Single substitutions in a nanobody designed against very short patch repair endonuclease

The target is very short patch repair endonuclease, with the sequence: MSRVSQKHTEPEIIVRRFLFLNGFRYRINYKKLPGSPDIVLPKFKTVIFVHGCFWHGHKNCKLAKRPSTNTSYWYKKIDENIKRDKRKAKEINKLGWKILTIWQCQIQSKIKSEKRLSLLLKQLREYSNKVKAYEKI

The starting nanobody, numbered sequentially like the target, is: QWQLVESGGGLVQAGGSLRLSCTASGFTGSIPVMGWYRQTAGNEREWVAFILDNGSAFYADSVKGRFTISRDNAKNTVYLQMNSLKPEDTAVYYCAAGVESGGYEVHWGQGTPVTVSS

Co-folded model of the target and the binder:
Amino acid sequence: MSRVSQKHTEPEIIVRRFLFLNGFRYRINYKKLPGSPDIVLPKFKTVIFVHGCFWHGHKNCKLAKRPSTNTSYWYKKIDENIKRDKRKAKEINKLGWKILTIWQCQIQSKIKSEKRLSLLLKQLREYSNKVKAYEKI
Amino acid sequence: QWQLVESGGGLVQAGGSLRLSCTASGFTGSIPVMGWYRQTAGNEREWVAFILDNGSAFYADSVKGRFTISRDNAKNTVYLQMNSLKPEDTAVYYCAAGVESGGYEVHWGQGTPVTVSS
Repeated sequence: MSRVSQKHTEPEIIVRRFLFLNGFRYRINYKKLPGSPDIVLPKFKTVIFVHGCFWHGHKNCKLAKRPSTNTSYWYKKIDENIKRDKRKAKEINKLGWKILTIWQCQIQSKIKSEKRLSLLLKQLREYSNKVKAYEKI
Repeated sequence: QWQLVESGGGLVQAGGSLRLSCTASGFTGSIPVMGWYRQTAGNEREWVAFILDNGSAFYADSVKGRFTISRDNAKNTVYLQMNSLKPEDTAVYYCAAGVESGGYEVHWGQGTPVTVSS
């Protein structure tokens, strides 16, 4: 197995493998939703974005620290991404879908990743209970 | 046919150690992810640890620092070294393998009981 895939998609791959092993059926490239969410769980009406901290402007995050040089260039690019993220979220929410965001820093740290993955399970199980109550109606 | 065979469970005193192993046979490709789960009566199966084919290992908070997951890709075998065992570690432990063979498939072992007496 090539090590290239490990380098390029590690945070998203970690989340997908965890979901997979826990029996969650997920989709990638889900065309029924706008905004190209990274991971889609149709049964739970939930999307998961796996965001790079720098590129998506994660607030109060060491990995999202903007460079001290070429500041107008970087501020513009990151601000454009933040605006696009907000617009995608509004569109997805209007369709009745829940959004979960997992940040790069939460997955690259071994200690943080374990806590974030445990929280992900709790979040999905909580929503699953709401869906089951809905199906009774 | 694909088969996961677990071993190493049993009865142990609190503070003791056990080593679980699980071998996948009949599998023709790589196994992207393997893991260990446990289940107590009346509860949902909970993850304990999982490990990717590149060796990256992840642990549930309840076992971190006490358990170590490892794998031998050549043998398609995953191990769980369990140290400093506590009575709350008592459960049936299941090996799991996630494979991409025509789709997303998860294969489970039969489960191996672990009892930690106080």

All structures and binding effects described here are computational predictions, and none is an experimental measurement.

Trial 1 introduces Y59R in CDR2 of the binder, and the variant ranks higher than the starting design. The tyrosine lies against target K110 and E114 and forms a backbone hydrogen bond with E114. Arginine replaces these contacts with a salt bridge to E114. Nearby, binder K64 loses its own salt bridge to that glutamate, and binder D61 brings a negative charge close to it. The net gain suggests that position 59 is a favorable place from which to pair with this acidic residue, despite those apparent costs. Y59R is carried forward, and the variant becomes the working design.

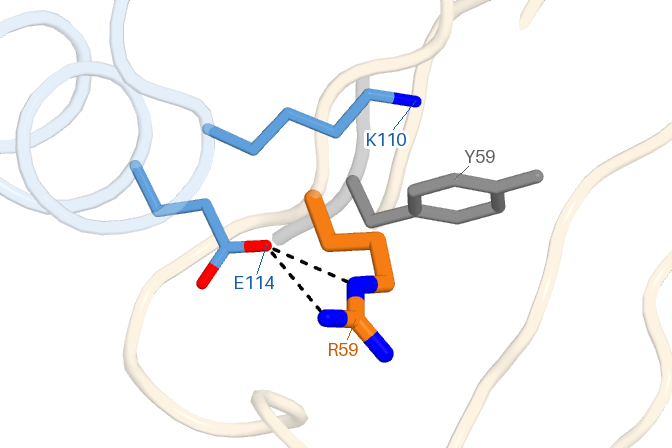
Y59R near target K110 and E114, with the old side chain in gray, the new one in orange and target residues in blue. These views use one predicted model apiece and draw its polar contacts as dashes; the discussion ignores those that don't recur across predictions.

Trial 2 places P32E in CDR1, and predicted binding is much weaker. Binder P32 rests against target R17. A glutamate could in principle pair with that arginine, but the variant has no reliable bound arrangement from which to read contacts. Proline restricts backbone motion, so its removal may loosen the loop at a cost that a complementary charge cannot repay. P32 is retained.

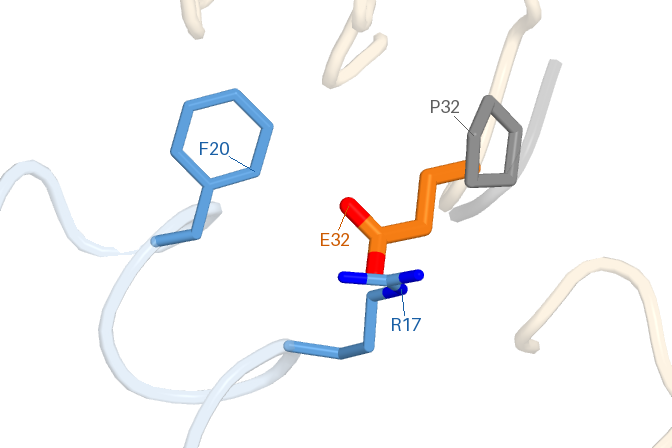
P32E superimposed on the earlier design's pose, with target R17 and F20.

In trial 3, the CDR2 substitution F50Y is predicted to be severely damaging. Binder F50 sits against a hydrophobic patch formed by the helical target residues F18, L21 and L117. Tyrosine adds only a hydroxyl group, yet the binder can no longer be placed with confidence. A plausible explanation is that the patch offers neither room nor a hydrogen-bonding partner for a polar tip. The substitution is discarded.

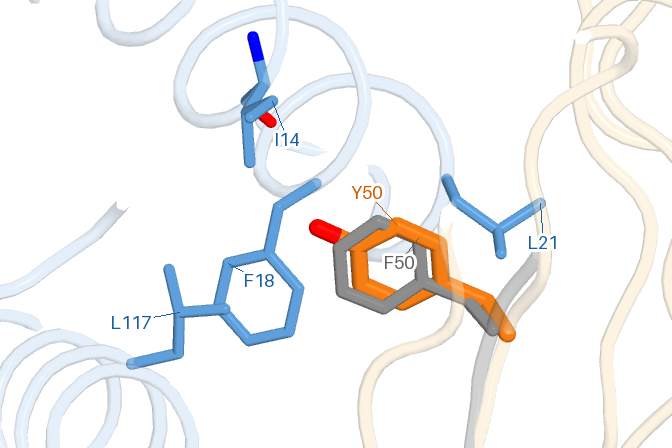
F50Y overlaid on the earlier pose, beside target I14, F18, L21 and L117.

Trial 4 tests G98M in CDR3, which ranks far lower than the working design. Binder G98 makes only glancing contact with target F20 and L21, and the methionine variant yields no dependable model of the complex. Sparse contact at a glycine need not mean that there is a cavity to fill. A long side chain may crowd the target or disturb a loop conformation that depends on glycine, and G98 stays.

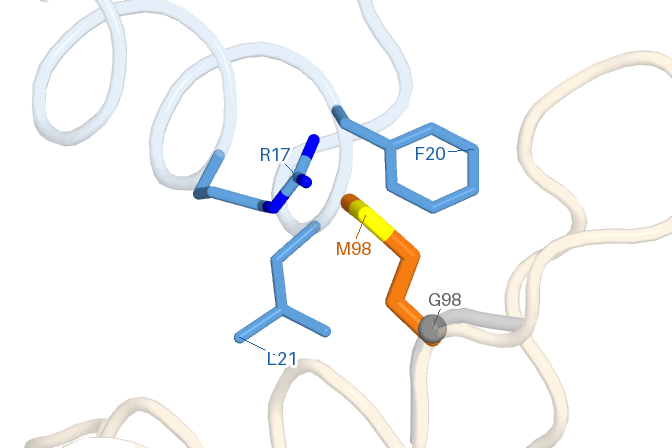
G98M placed on the earlier pose, with target R17, F20 and L21.

Trial 5, V106E in CDR3, is predicted to diminish binding sharply. Binder V106 makes a nonpolar contact with target L21, whereas the bound position of the glutamate variant is uncertain. Moving a carboxylate out of water and against a leucine is generally costly, which may contribute to the loss. Valine is kept.

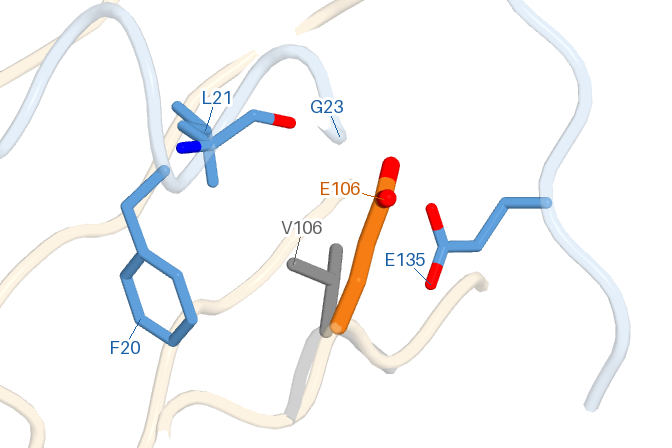
V106E superimposed on the earlier pose, near target F20, L21, G23 and E135.

Trial 6 makes V106I at the same position, and predicted binding is again much weaker. Isoleucine preserves the hydrophobic, branched character with which valine meets target L21, but it too gives no trustworthy complex. Charge alone therefore cannot account for both results. The position seems to be sensitive to size, since both replacements are longer than valine, and the working design is unchanged.

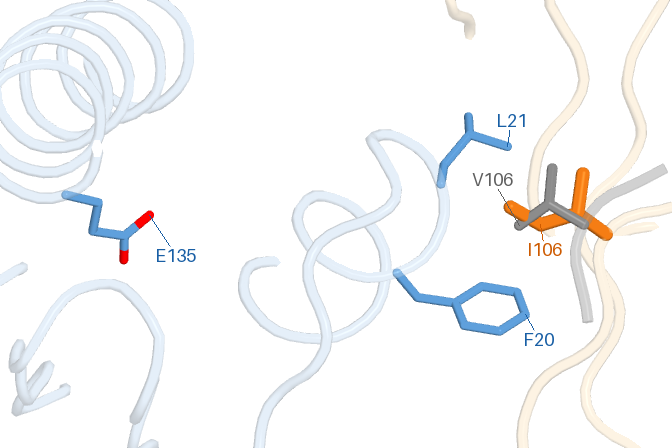
V106I with target F20, L21 and E135.

With A96L, at the base of CDR3, the design in trial 7 ranks far lower. Binder A96 only grazes target L21. Leucine offers more hydrophobic surface, but no well-defined binding mode emerges to show that surface in use. The small alanine may be what lets target L21 settle among the surrounding binder residues, and it remains in place.

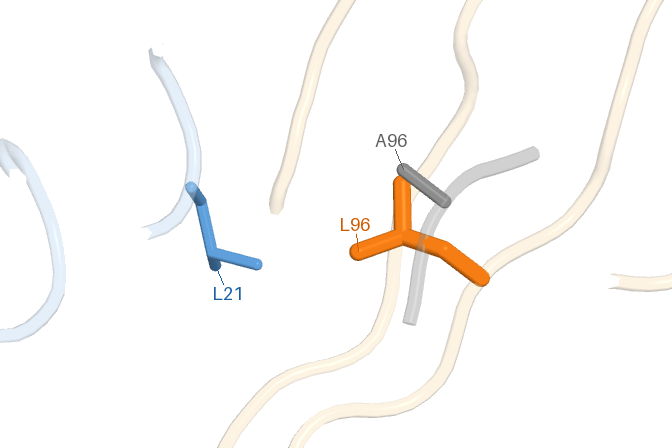
A96L beside target L21.

Trial 8 introduces Y104F in CDR3 and is predicted to diminish binding greatly. In the working design, binder Y104 lies against target F20 and Y26. Phenylalanine keeps the ring and removes the hydroxyl, after which the placement of the binder is unreliable. No hydrogen bond from that hydroxyl to the target is evident, so the contacts do not explain the size of the loss. Y104 is retained.

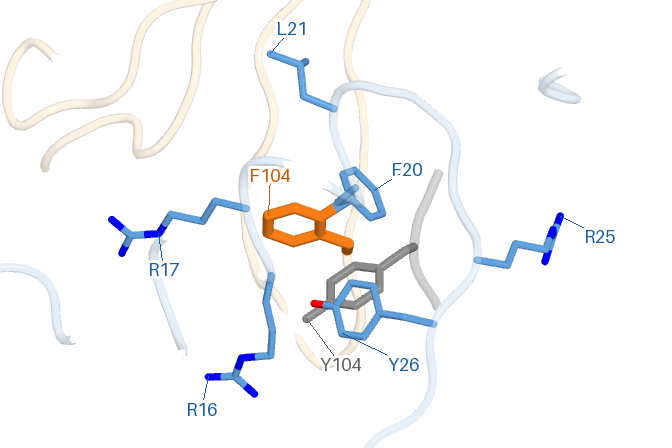
Y104F among target R16, R17, F20, L21, R25 and Y26.

In trial 9, E105L in CDR3 gives much weaker predicted binding. Binder E105 has only marginal contact with target F20, and the leucine variant cannot be positioned with any certainty. So slight a contact does little to explain the result. The acidic side chain might instead help keep this part of the loop turned toward solvent, between the target-facing Y104 and V106. The substitution is not adopted.

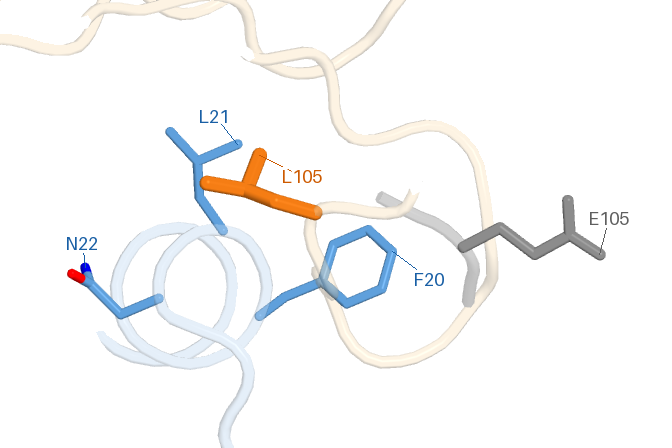
E105L overlaid on the earlier pose, with target F20, L21 and N22.

Trial 10 tests A96F, which is predicted to be highly damaging. The light contact between binder A96 and target L21 gives way to a complex too uncertain to interpret. A rigid aromatic ring fares poorly here, as leucine does, supporting the inference that the base of CDR3 has little spare room. Alanine stays.

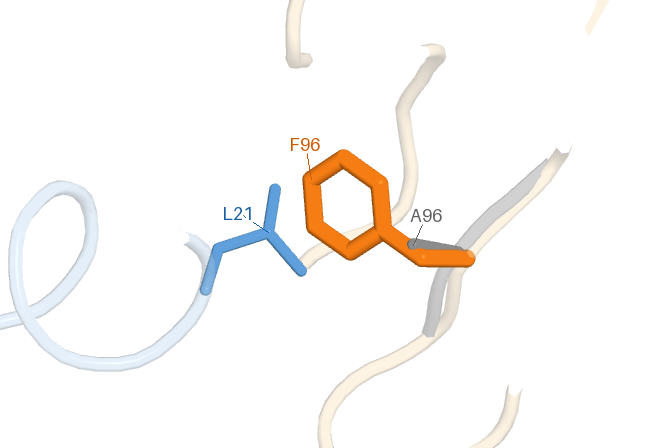
A96F placed on the earlier pose, next to target L21.

Trial 11 makes Y104V, and the variant ranks far below the working design. Valine lacks the ring that binder Y104 presents to target F20 and Y26, and no credible bound arrangement is obtained. A short side chain may be unable to reach these aromatic residues. Taken with Y104F, the result suggests that hydrophobicity alone is insufficient and that the whole tyrosine matters, so it is kept.

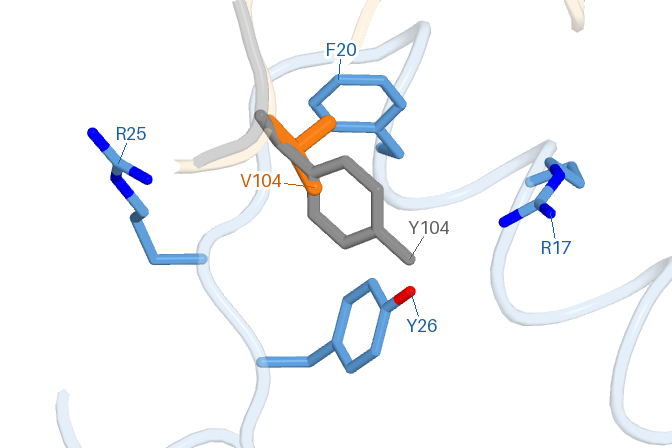
Y104V superimposed on the earlier pose, with target R17, F20, R25 and Y26.

In trial 12, F50M in CDR2 is predicted to boost binding. Methionine maintains the contacts of phenylalanine with target F18 and L21 while giving up the one with L117. Elsewhere, binder N54 gains a hydrogen bond to target T9, and binder D61 no longer sits close to the like-charged target E114. A flexible, nonpolar side chain may adapt to the patch and let neighboring residues settle more favorably, a reading consistent with the poor showing of the rigid, more polar tyrosine. F50M joins Y59R in the working design.

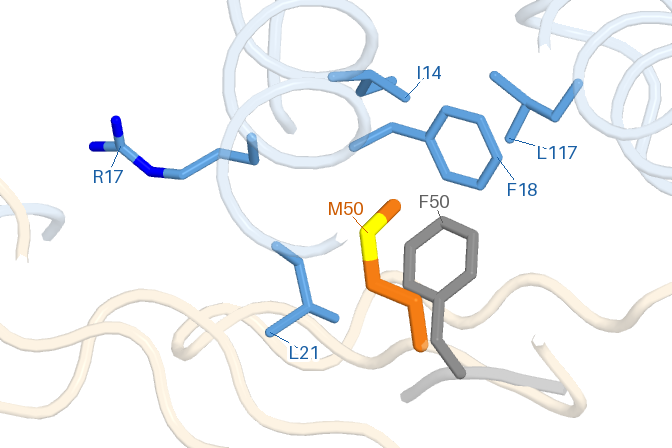
F50M with target I14, R17, F18, L21 and L117.

Trial 13 adds A96Y to the Y59R+F50M design, and predicted binding is far weaker. Binder A96 still just brushes target L21, while the tyrosine variant has no convincing position on the target. Leucine, phenylalanine and tyrosine differ in shape and polarity, but all are much larger than alanine, making bulk the likeliest shared problem. A96 is retained.

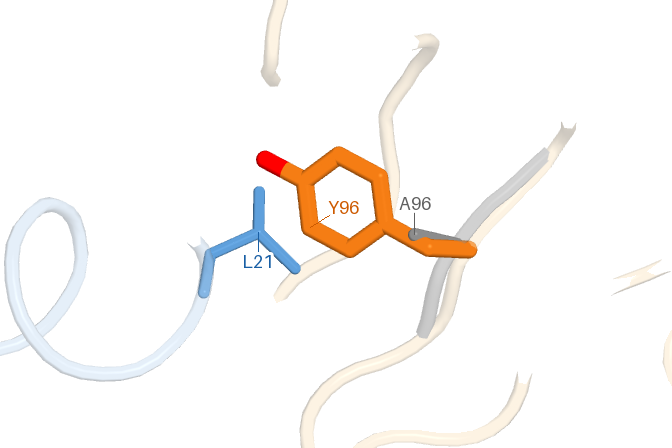
A96Y overlaid on the earlier pose, beside target L21.

Trial 14 introduces M34W in CDR1, and the variant ranks far higher. Methionine and tryptophan both make minimal contact with target L21, so direct contacts do not explain the gain. The differences appear in the binder framework, where D61 now lies against target K115 and K64 against target E114, although D61 also returns to the vicinity of the negative charge on E114. This position usually points into the core of a nanobody, and a larger residue there may subtly reshape the binding face. The working design becomes M34W+F50M+Y59R.

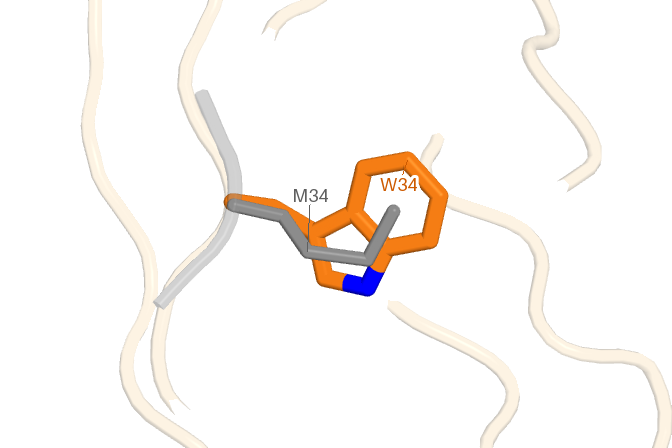
M34W, with no target residue near enough to be drawn.

Trial 15 makes E105D in CDR3, which is predicted to be tolerated, with essentially no change in rank. Aspartate, like glutamate, only skims target F20. Set beside E105L, this suggests that an acidic or at least polar side chain matters more here than its exact length. With no clear advantage to the substitution, the working design keeps E105.

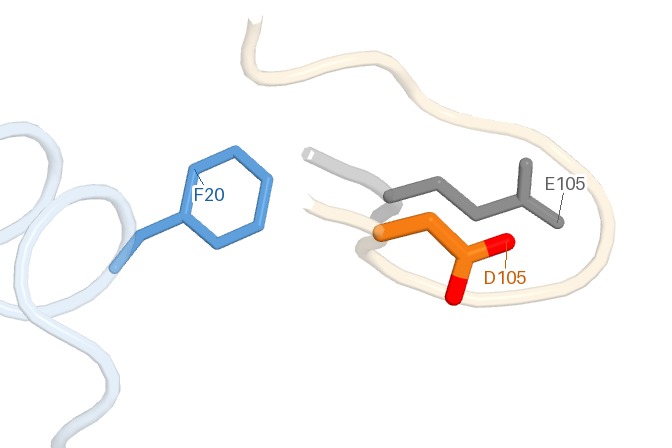
E105D near target F20.

In trial 16, G98I in CDR3 is predicted to diminish binding severely. The glycine lies at the edge of contact with target F20 and L21, and with isoleucine the geometry of the complex is unresolved. Flexible methionine and branched isoleucine thus have similar effects, pointing to a need for either the small size of glycine or its backbone freedom. G98 is kept.

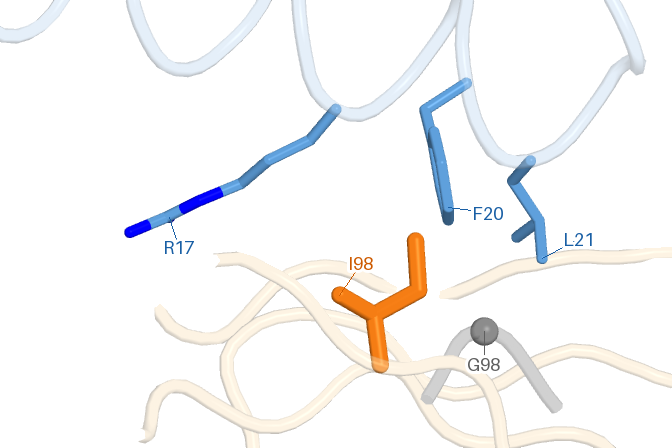
G98I with target R17, F20 and L21.

Trial 17 places F58D in CDR2, and the variant ranks much lower. Binder F58 covers target I14, S113 and L117, a largely nonpolar helical surface, whereas the aspartate variant gives no reliable set of contacts. Aspartate probably leaves that surface uncovered and may also be repelled by nearby target E114. The substitution is discarded.

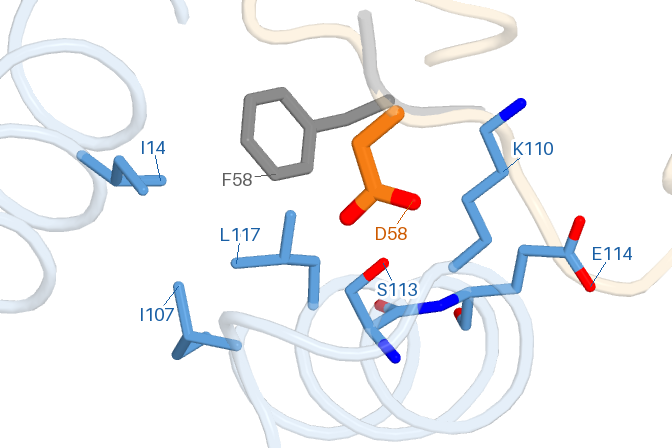
F58D superimposed on the earlier pose, with target I14, I107, K110, S113, E114 and L117.

The best design overall is M34W+F50M+Y59R, which ranks far higher than the starting nanobody and has an interface predicted with moderate confidence. Its sequence is: QWQLVESGGGLVQAGGSLRLSCTASGFTGSIPVWGWYRQTAGNEREWVAMILDNGSAFRADSVKGRFTISRDNAKNTVYLQMNSLKPEDTAVYYCAAGVESGGYEVHWGQGTPVTVSS

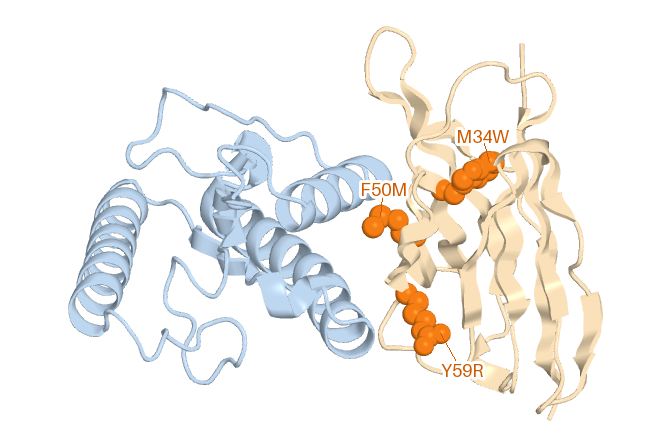
The whole final complex, with the target in pale blue, the binder in pale orange and the side chains that differ from the start as orange spheres.

The predictions favor a binder that covers the hydrophobic helical surface around target F18, F20, L21 and L117 with closely fitted side chains. On the binder, this means flexible, nonpolar methionine at 50, phenylalanine at 58, tyrosine at 104 and compact valine at 106, with proline at 32 against target R17. Binder V33, W47 and L52 add packing, and Y37 forms hydrogen bonds with target N22 and the backbone of L21, although these positions are not tested by substitution. Around this core, the modelled interface pairs opposite charges, with binder R59 meeting target E114 and the untested binder E44 meeting target R125.

Binder positions with little direct contact matter as well. The predictions favor tryptophan at 34, alanine at 96, glycine at 98 and either acidic residue at 105. They disfavor added bulk at 96, 98 or 106, an acidic side chain at 32, 58 or 106, and leucine at 105. Even a single hydroxyl group, added at 50 or removed at 104, is predicted to weaken binding greatly.